A phenylalanine in a loop of the target, a flavin reductase like domain-containing protein from a Chloroflexota bacterium, marked one end of the site. Beside it lay a helix bearing an isoleucine and two lysines, with charged and polar residues beyond.

Target sequence: MVLIIFQMIMNDQNLKDAWAAFPTGVSIITSKDFHGECHGMTANSIMSFSIDPPLVLISVAKSRESNILIKKHRKFGLNILNSDQNEIANFYSAPSEKKIINKINWDLVKYNEVYLISNSLVKMACNVVKQYDHADHTLFIGSVFKLEVEKRKPLIWYDRKYAELV

Starting minibinder, 87 residues: GSDEEIERLTAEFFSGGLSYKEKVKLAAKIFLKKYKEEKGYDTDDDDDDDFEDEEDALSLVLDQPKYAPSPKLRALAAALAADLAAQ

Predicted structure:
């Protein structure tokens, strides 16, 4: 028997390629900025954590403004996008100063200082109950206090492209 | 302006008259004020910059030097973090 040993060189590109092979939904993590307006970041680093009590987990890079905003305000929105909302995902994934001021043409709703995106597949308003810093990220555990679900096709992210369920 | 307030608070931080807990909260406040200034936020509401929870304040200041958006903010954060670590 011949044993074949593969040596893998860990690098950033190999890890990114591995995650590109994993299909996810697309979400917007929303928070209040220091002007009291809605800040958002496109993300897929979310996880259901508990049903009772109703808890979710998000992972937010320390380089993102959302990290500072959530640490300060202890609140966030989690908005899972439907297949018609790829433009929302594009908007919140770009550097804000480069994209467009006043380009938002979708509605927001607000619950106890948490902005949510109207007509999303899923909207959750959360209070932070725990956070854990590790490396270049913070894990936030959020207690869900407002939840709305719509019956729509989800927006999918796979192989660095938007997709939808067939 | 806001530069003068940040300088005053920074001098207070390094004055030697504060406990570790007080320094952690002050460091977070200084960082947040400088961050807001650089982002173009109005910083006139000083109470909005306070942290009630030491853990949240510490989380903001200890590892942020690597991730701060500007060289000036990174240098400020690094100086604050280095002093806290010497406690």
């Amino acid at each position: 028997m011949v044993l074949i040993i593969f040596q893998m060189i860990m690098n950033d590109q190999n890890l990114k390629d591995a995650w590109a092979a994993f299909p996810t939904g697309v979400s917007i993590i929303t928070s209040k900025d220091f002007h009291g307006e809605c800040h958002g970041m496109t993300a897929n680093s979310i996880m259901s954590f508990s049903i009772d009590p109703p808890l979710v987990l998000i992972s937010v890079a320390k380089s993102r403004e959302s990290n500072i905003l959530i640490k300060k305000h202890r609140k966030f929105g989690l908005n899972i996008l439907n297949s018609d909302q790829n433009e929302i995902a594009n908007f919140y994934s770009a550097p804000s100063e480069k994209k467009i001021i006043n380009k938002i043409n979708w509605d927001l709703v607000k619950y106890n200082e948490v902005y949510l995106i109207s007509n999303s597949l899923v909207k959750m308003a959360c209070n932070v109950v725990k956070q854990y810093d590790h490396a270049d990220h913070t894990l936030f555990i959020g207690s869900v206090f407002k939840l709305e679900v719509e019956k729509r096709k989800p927006l999918i992210w796979y192989d660095r492209k938007y997709a939808e369920l067939v | 302006g806001s530069d003068e307030e940040i300088e005053r608070l920074t001098a207070e931080f390094f004055s030697g008259g504060l406990s570790y807990k007080e320094k952690v909260k002050l460091a977070a406040k200084i960082f947040l004020k400088k961050y807001k200034e650089e982002k173009g936020y109005d910083t006139d509401d000083d109470d909005d910059d306070d942290f009630e929870d030491e853990e949240d304040a510490l989380s903001l200041v200890l590892d942020q030097p690597k991730y701060a958006p500007s060289p000036k903010l990174r240098a400020l954060a690094a100086a604050l973090a280095a002093d806290l670590a010497a406690q």

All structures and outcomes here were model predictions, and experiments might show different effects on binding.

At the start, binder L32, Y35 and K36 in helix 2, with Y41 in the following loop, surrounded target F34. Binder D48, D50 and F51 met target K72. From helix 3, binder D56 and D63 formed salt bridges with target R74 and K62, S59 hydrogen-bonded to target K71, Q131 and D133, L60 rested on target I68, and Y67 lay against target K62 and D136. Each variant's binder edits were made on the best design so far, the parent sequence.

K36M/A68S was inferior by the score and was dropped. Methionine lay against target F34 as lysine had, and binder position 68 had no steady contact either way. Binder Q64 gained contacts, but hydrogen bonds from binder D50 to target K72 and binder S59 to target Q131 disappeared, which may have outweighed the gain.

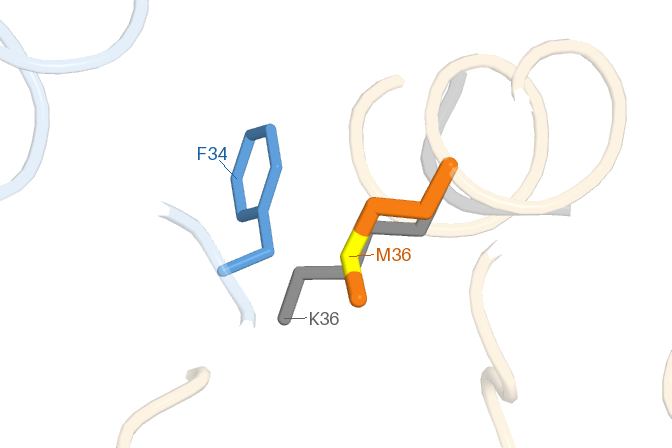
K36M beside target F34, with the old side chain in gray, the new one in orange and target residues in blue. Each close-up shows one of several predicted models, with close polar atoms joined by dashes; the discussion ignores those that don't recur across predictions.

D46E/D63A was far inferior by the score, leaving the parent sequence unchanged. Binder D46 had made no steady contact, while alanine could not reproduce the salt bridge from D63 to target K62. The variant could not be placed reliably on the target, so the cause remained unclear.

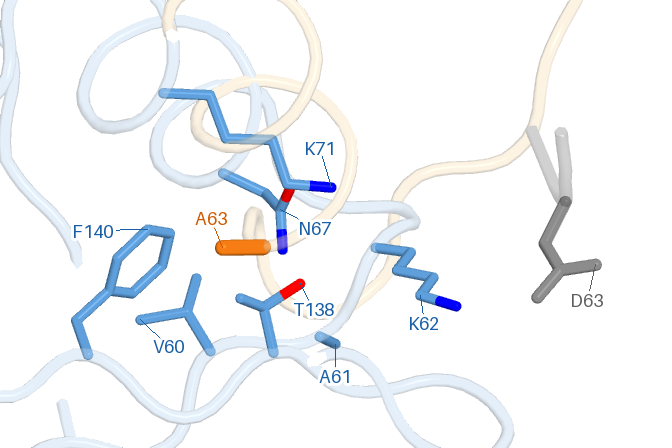
D63A laid onto the earlier pose, near target K62, N67 and K71.

E55D/D56P also proved far inferior and was discarded. No dependable complex was predicted. Binder E55 had lacked a steady partner, but D56 had paired with target R74. Proline removed that charge and the backbone NH, and may have distorted helix 3.

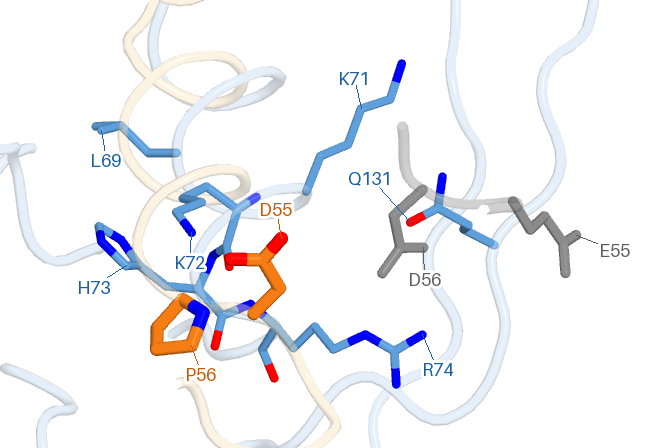
E55D/D56P laid onto the earlier pose, near target K71, K72, R74 and Q131.

K36W/D63Y was rejected as far inferior by the score. Large rings replaced the binder lysine on target F34 and the aspartate paired with target K62. Crowding at either place was plausible, but the binding mode was too uncertain to tell.

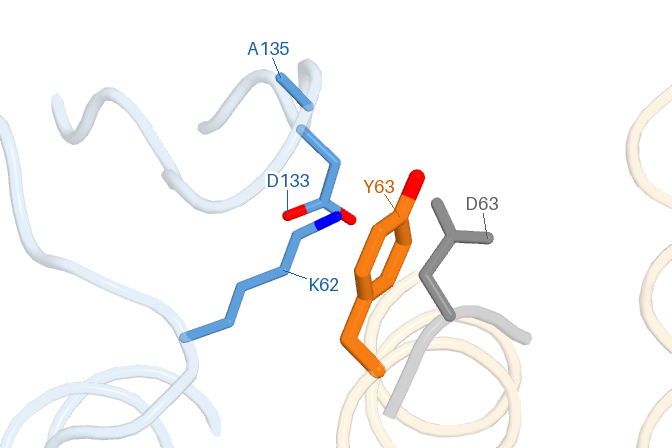
D63Y laid onto the earlier pose, near target K62, D133 and A135.

D50E/D56S was superior by the score and became the parent sequence. Binder E50 kept the backbone hydrogen bond to target K72. Binder S56 gave up the salt bridge with target R74 but hydrogen-bonded to R74, Q131 and the backbone of K71, while binder D53 came against R74. A small hydroxyl group seemed to suit this polar spot, although the two edits were not separated.

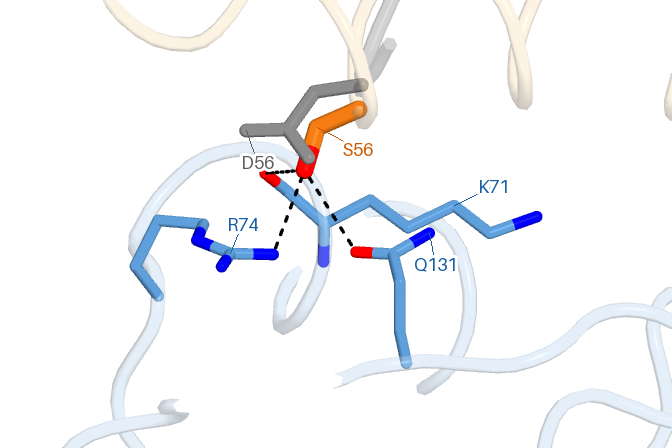
D56S among target K71, R74 and Q131.

With D46E/P65A the design was again superior, and both edits were kept. Binder E46 only grazed target K32 and G36, and position 65 had no steady contact. Elsewhere, binder D63 gained a salt bridge to target K71 and binder Y67 reached target A135, while binder D53 lost a salt bridge to target R74. Removing proline may have let helix 3 settle differently.

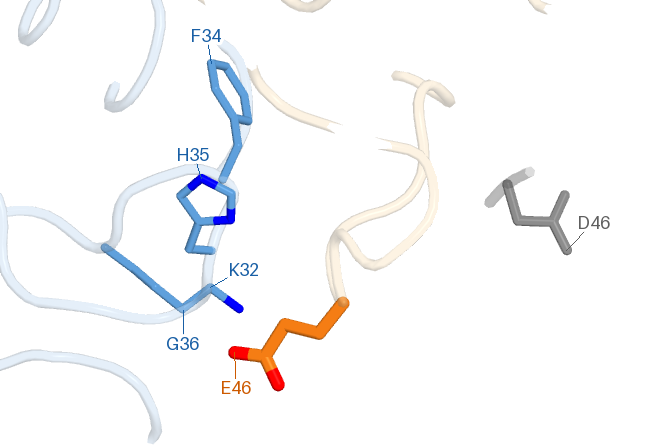
D46E near target K32, F34, H35 and G36, with the old binder laid onto the new pose.

A27G/D63A was superior by the score and was carried forward. Binder position 27 had no steady contact before or after. Binder D63 had bridged target K62 and K71 but also sat near the negative target D133. Alanine kept only the packing on K62, so relief of repulsion may have offset the lost bridges. D46E and D63A, far inferior together on the starting design, now coexisted, suggesting that their effect depended on the surrounding sequence.

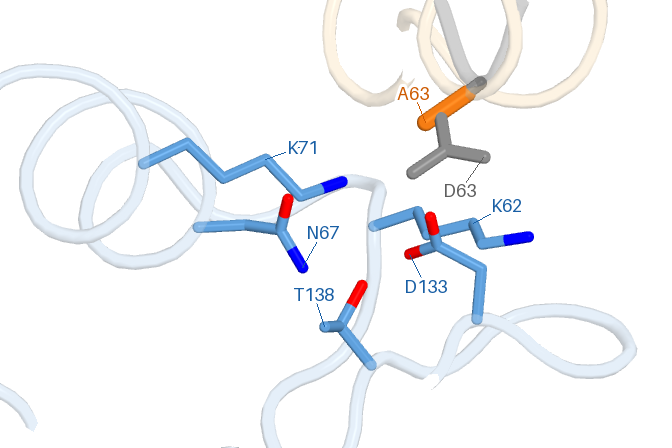
D63A near target K62, K71 and D133.

T43I/Y67K came out far inferior and was not kept. Binder T43 had only brushed target F34, whereas Y67 had covered target K62, A135 and D136 and hydrogen-bonded to the A135 backbone. Losing that ring was the likelier cause, though no trustworthy pose emerged to support this.

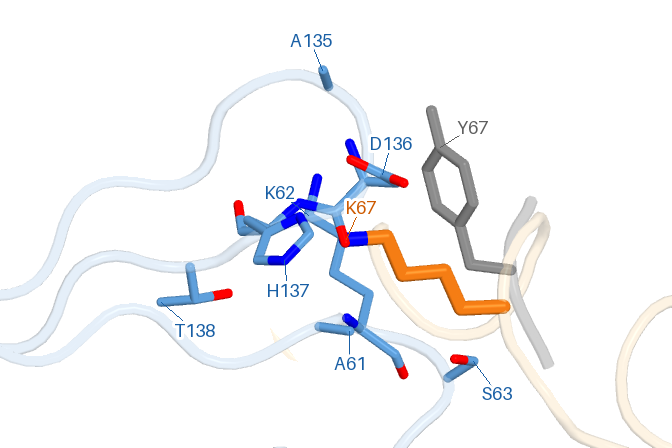
Y67K laid onto the earlier pose, near target K62, A135 and D136.

D48E/S59K was inferior by the score, so the parent sequence stood. Binder E48 traded a backbone hydrogen bond to target K72 for a salt bridge with target K32 and a hydrogen bond to target H73. Binder K59 lay along target Q131 and D133 and bonded to the Q131 backbone, but lost serine's bonds to target K71 and D133. Binder Y67 and P69 left target A135 and S63, respectively, as though the longer side chain had displaced helix 3.

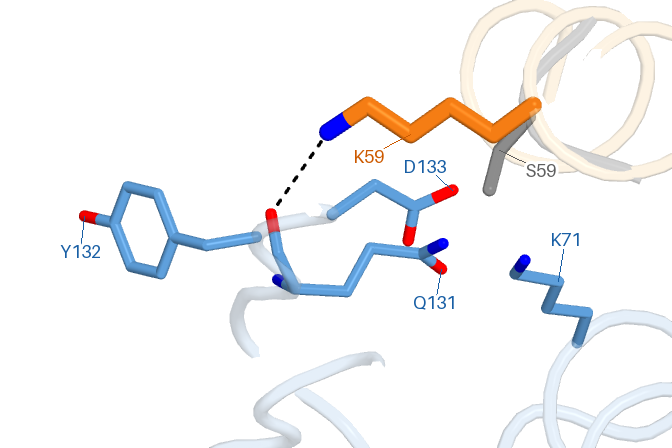
S59K beside target K71, Q131 and D133.

L32A/E55R was far inferior and was set aside. Binder L32 had spanned target F34 and K72, but alanine reached only F34. Binder position 55, formerly just touching target Q131, now put a positive charge near target K130. Both reduced packing and repulsion could have contributed.

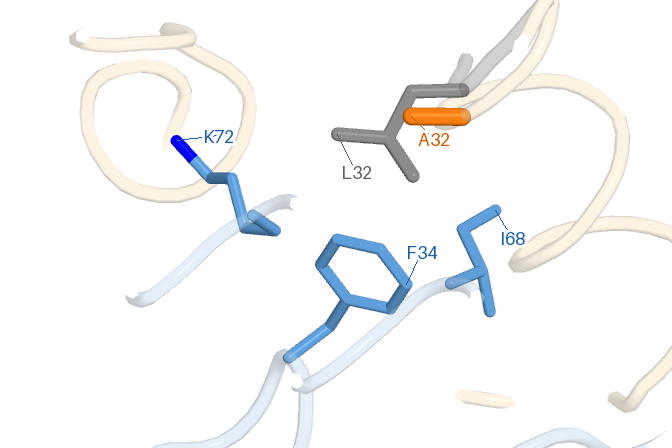
L32A near target F34, I68 and K72.

Y35W/E55K was about level by the score and was not adopted. Tryptophan covered target F34, E65 and I68 as tyrosine had, and binder K55 had no steady partner. Binder Y41 and D48 gained packing on target D33 and F34, respectively. Position 35 apparently had room for a larger ring.

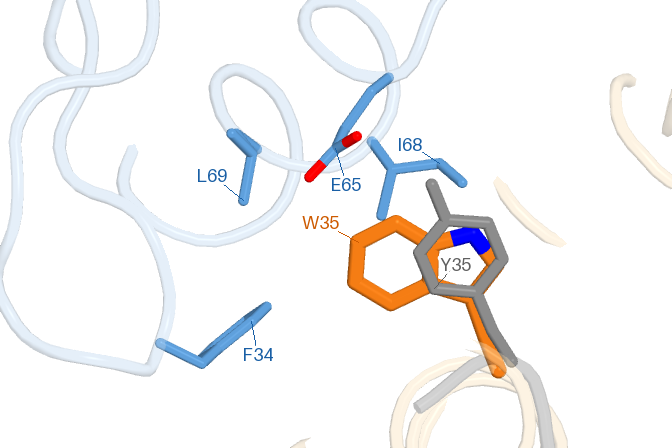
Y35W against target F34, E65 and I68.

Y41F/S59F, inferior by the score, was dropped. Binder F41 stayed on target F34 and H35 but lacked the hydroxyl that had bonded to target E65. Binder F59 lay on target Q131 and D133 without any of serine's hydrogen bonds. Nonpolar contact seemed a poor substitute for these polar links, though the cost could not be divided between the edits.

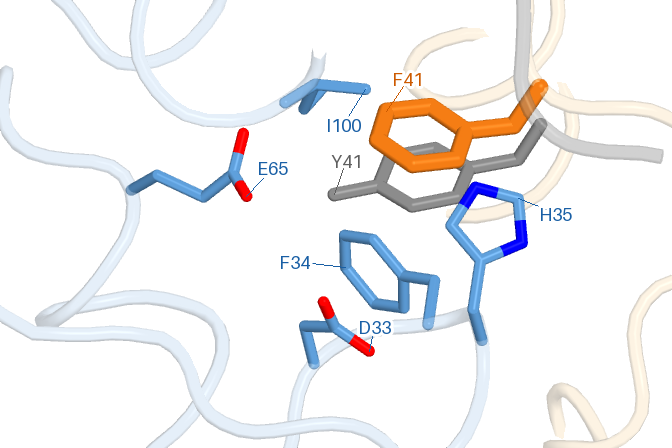
Y41F near target F34, H35 and E65.

F51E/D53E was far inferior, and the parent sequence remained. Binder position 51 lost its packing on target K72, while position 53 still only skimmed target R74. Binder E52 gained a salt bridge with K72, but binder E50 lost its backbone bond there and L60 left target I68. The ring against the lysine's hydrocarbon stem had probably steadied the acidic loop.

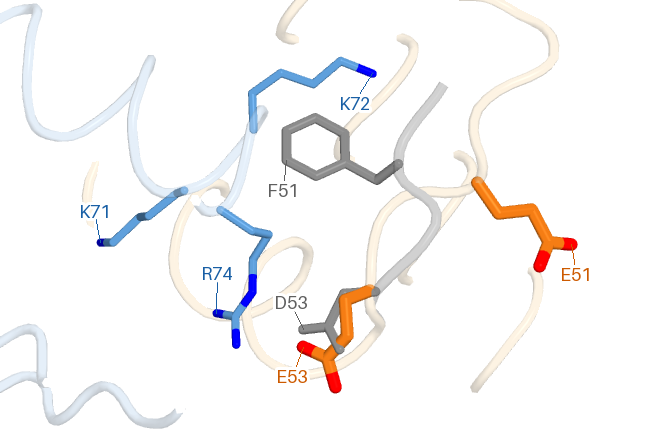
F51E/D53E near target K71, K72 and R74.

E46D/Y67R was far inferior by the score and was rejected. Neither acid at binder position 46 made a steady contact. Binder R67 touched target D136 but lost tyrosine's contacts with target K62 and A135. As with Y67K, a flexible positive side chain appeared unable to replace the ring, even beside an aspartate.

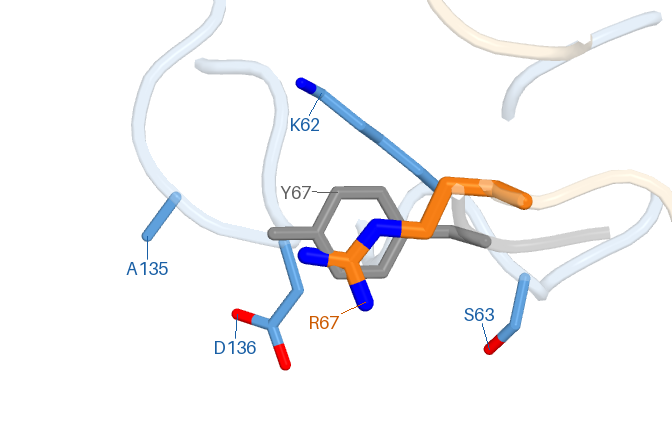
Y67R near target K62, A135 and D136.

K36F/S56L proved inferior and was not retained. Binder F36 still met target F34. Binder L56 touched target K71, R74, V128 and Q131 but could not make serine's hydrogen bonds. Binder K39 gained a salt bridge with target E65, while binder S59 lost its bond to target Q131 and P69 left target S63. Extra bulk at position 56 may have disturbed the polar network.

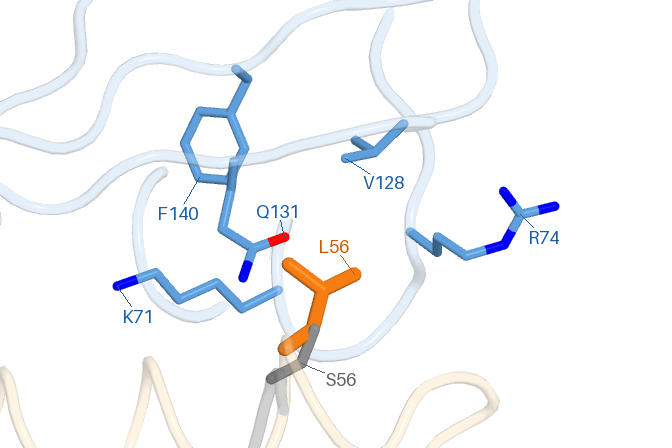
K36F/S56L at binder position 56, among target K71, R74, V128 and Q131.

D49E/E50N was essentially unchanged by the score, so the parent sequence was kept. Binder position 49 still made only glancing contact with target K72, and N50 preserved the backbone hydrogen bond to it. That bond evidently did not require an acidic side chain.

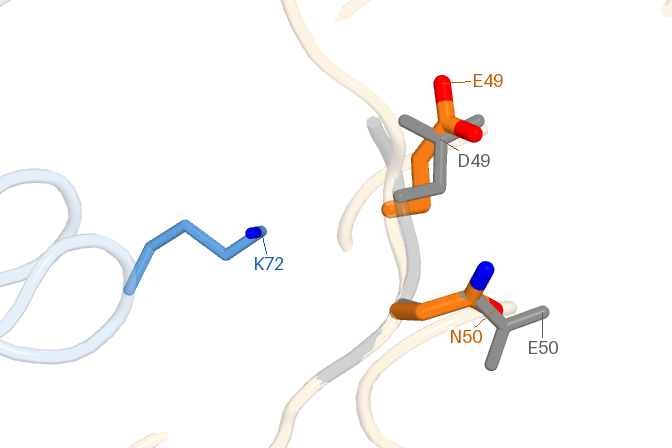
D49E/E50N beside target K72.

The best design carried A27G/D46E/D50E/D56S/D63A/P65A. It was far superior to the start by the score, and its interface was predicted with confidence.

Final sequence: GSDEEIERLTAEFFSGGLSYKEKVKLGAKIFLKKYKEEKGYDTDDEDDDEFEDEESALSLVLAQAKYAPSPKLRALAAALAADLAAQ

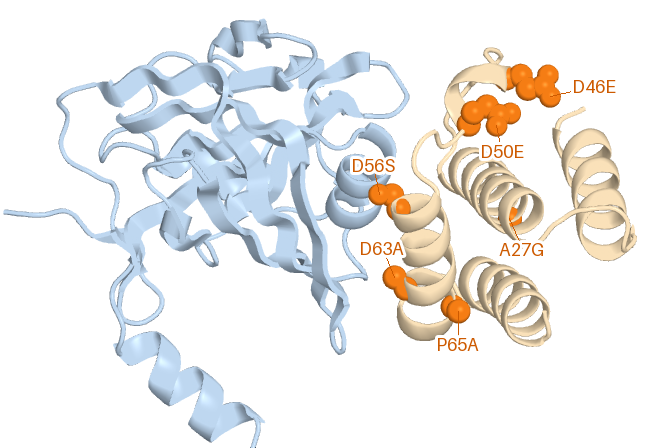
The final complex, with the target in pale blue, the binder in pale orange and side chains that differ from the start as orange spheres.

For this target, the predictions favored hydrophobic and aromatic cover around target F34, I68 and K72: binder L32, F51 and L60, tyrosine or tryptophan at 35, and Y41 with its hydroxyl toward target E65. Binder K36 stayed on F34, and no variant replacing it was superior. Binder positions 48 and 50 held K72 through backbone bonds, with aspartate, glutamate or asparagine serving at 50.

Along helix 3, the predictions favored serines at 56 and 59 for the polar patch of target K71, R74, Q131 and D133. They also favored binder Y67 across target K62, A135 and D136, and, in the improved background, alanine at 63 and 65. Since every edit came paired, the things to avoid remained inferences: bulk at 56 or 59, proline at 56, a shortened side chain at 32, arginine at 55 near target K130, and charged replacements for the rings at 51 and 67.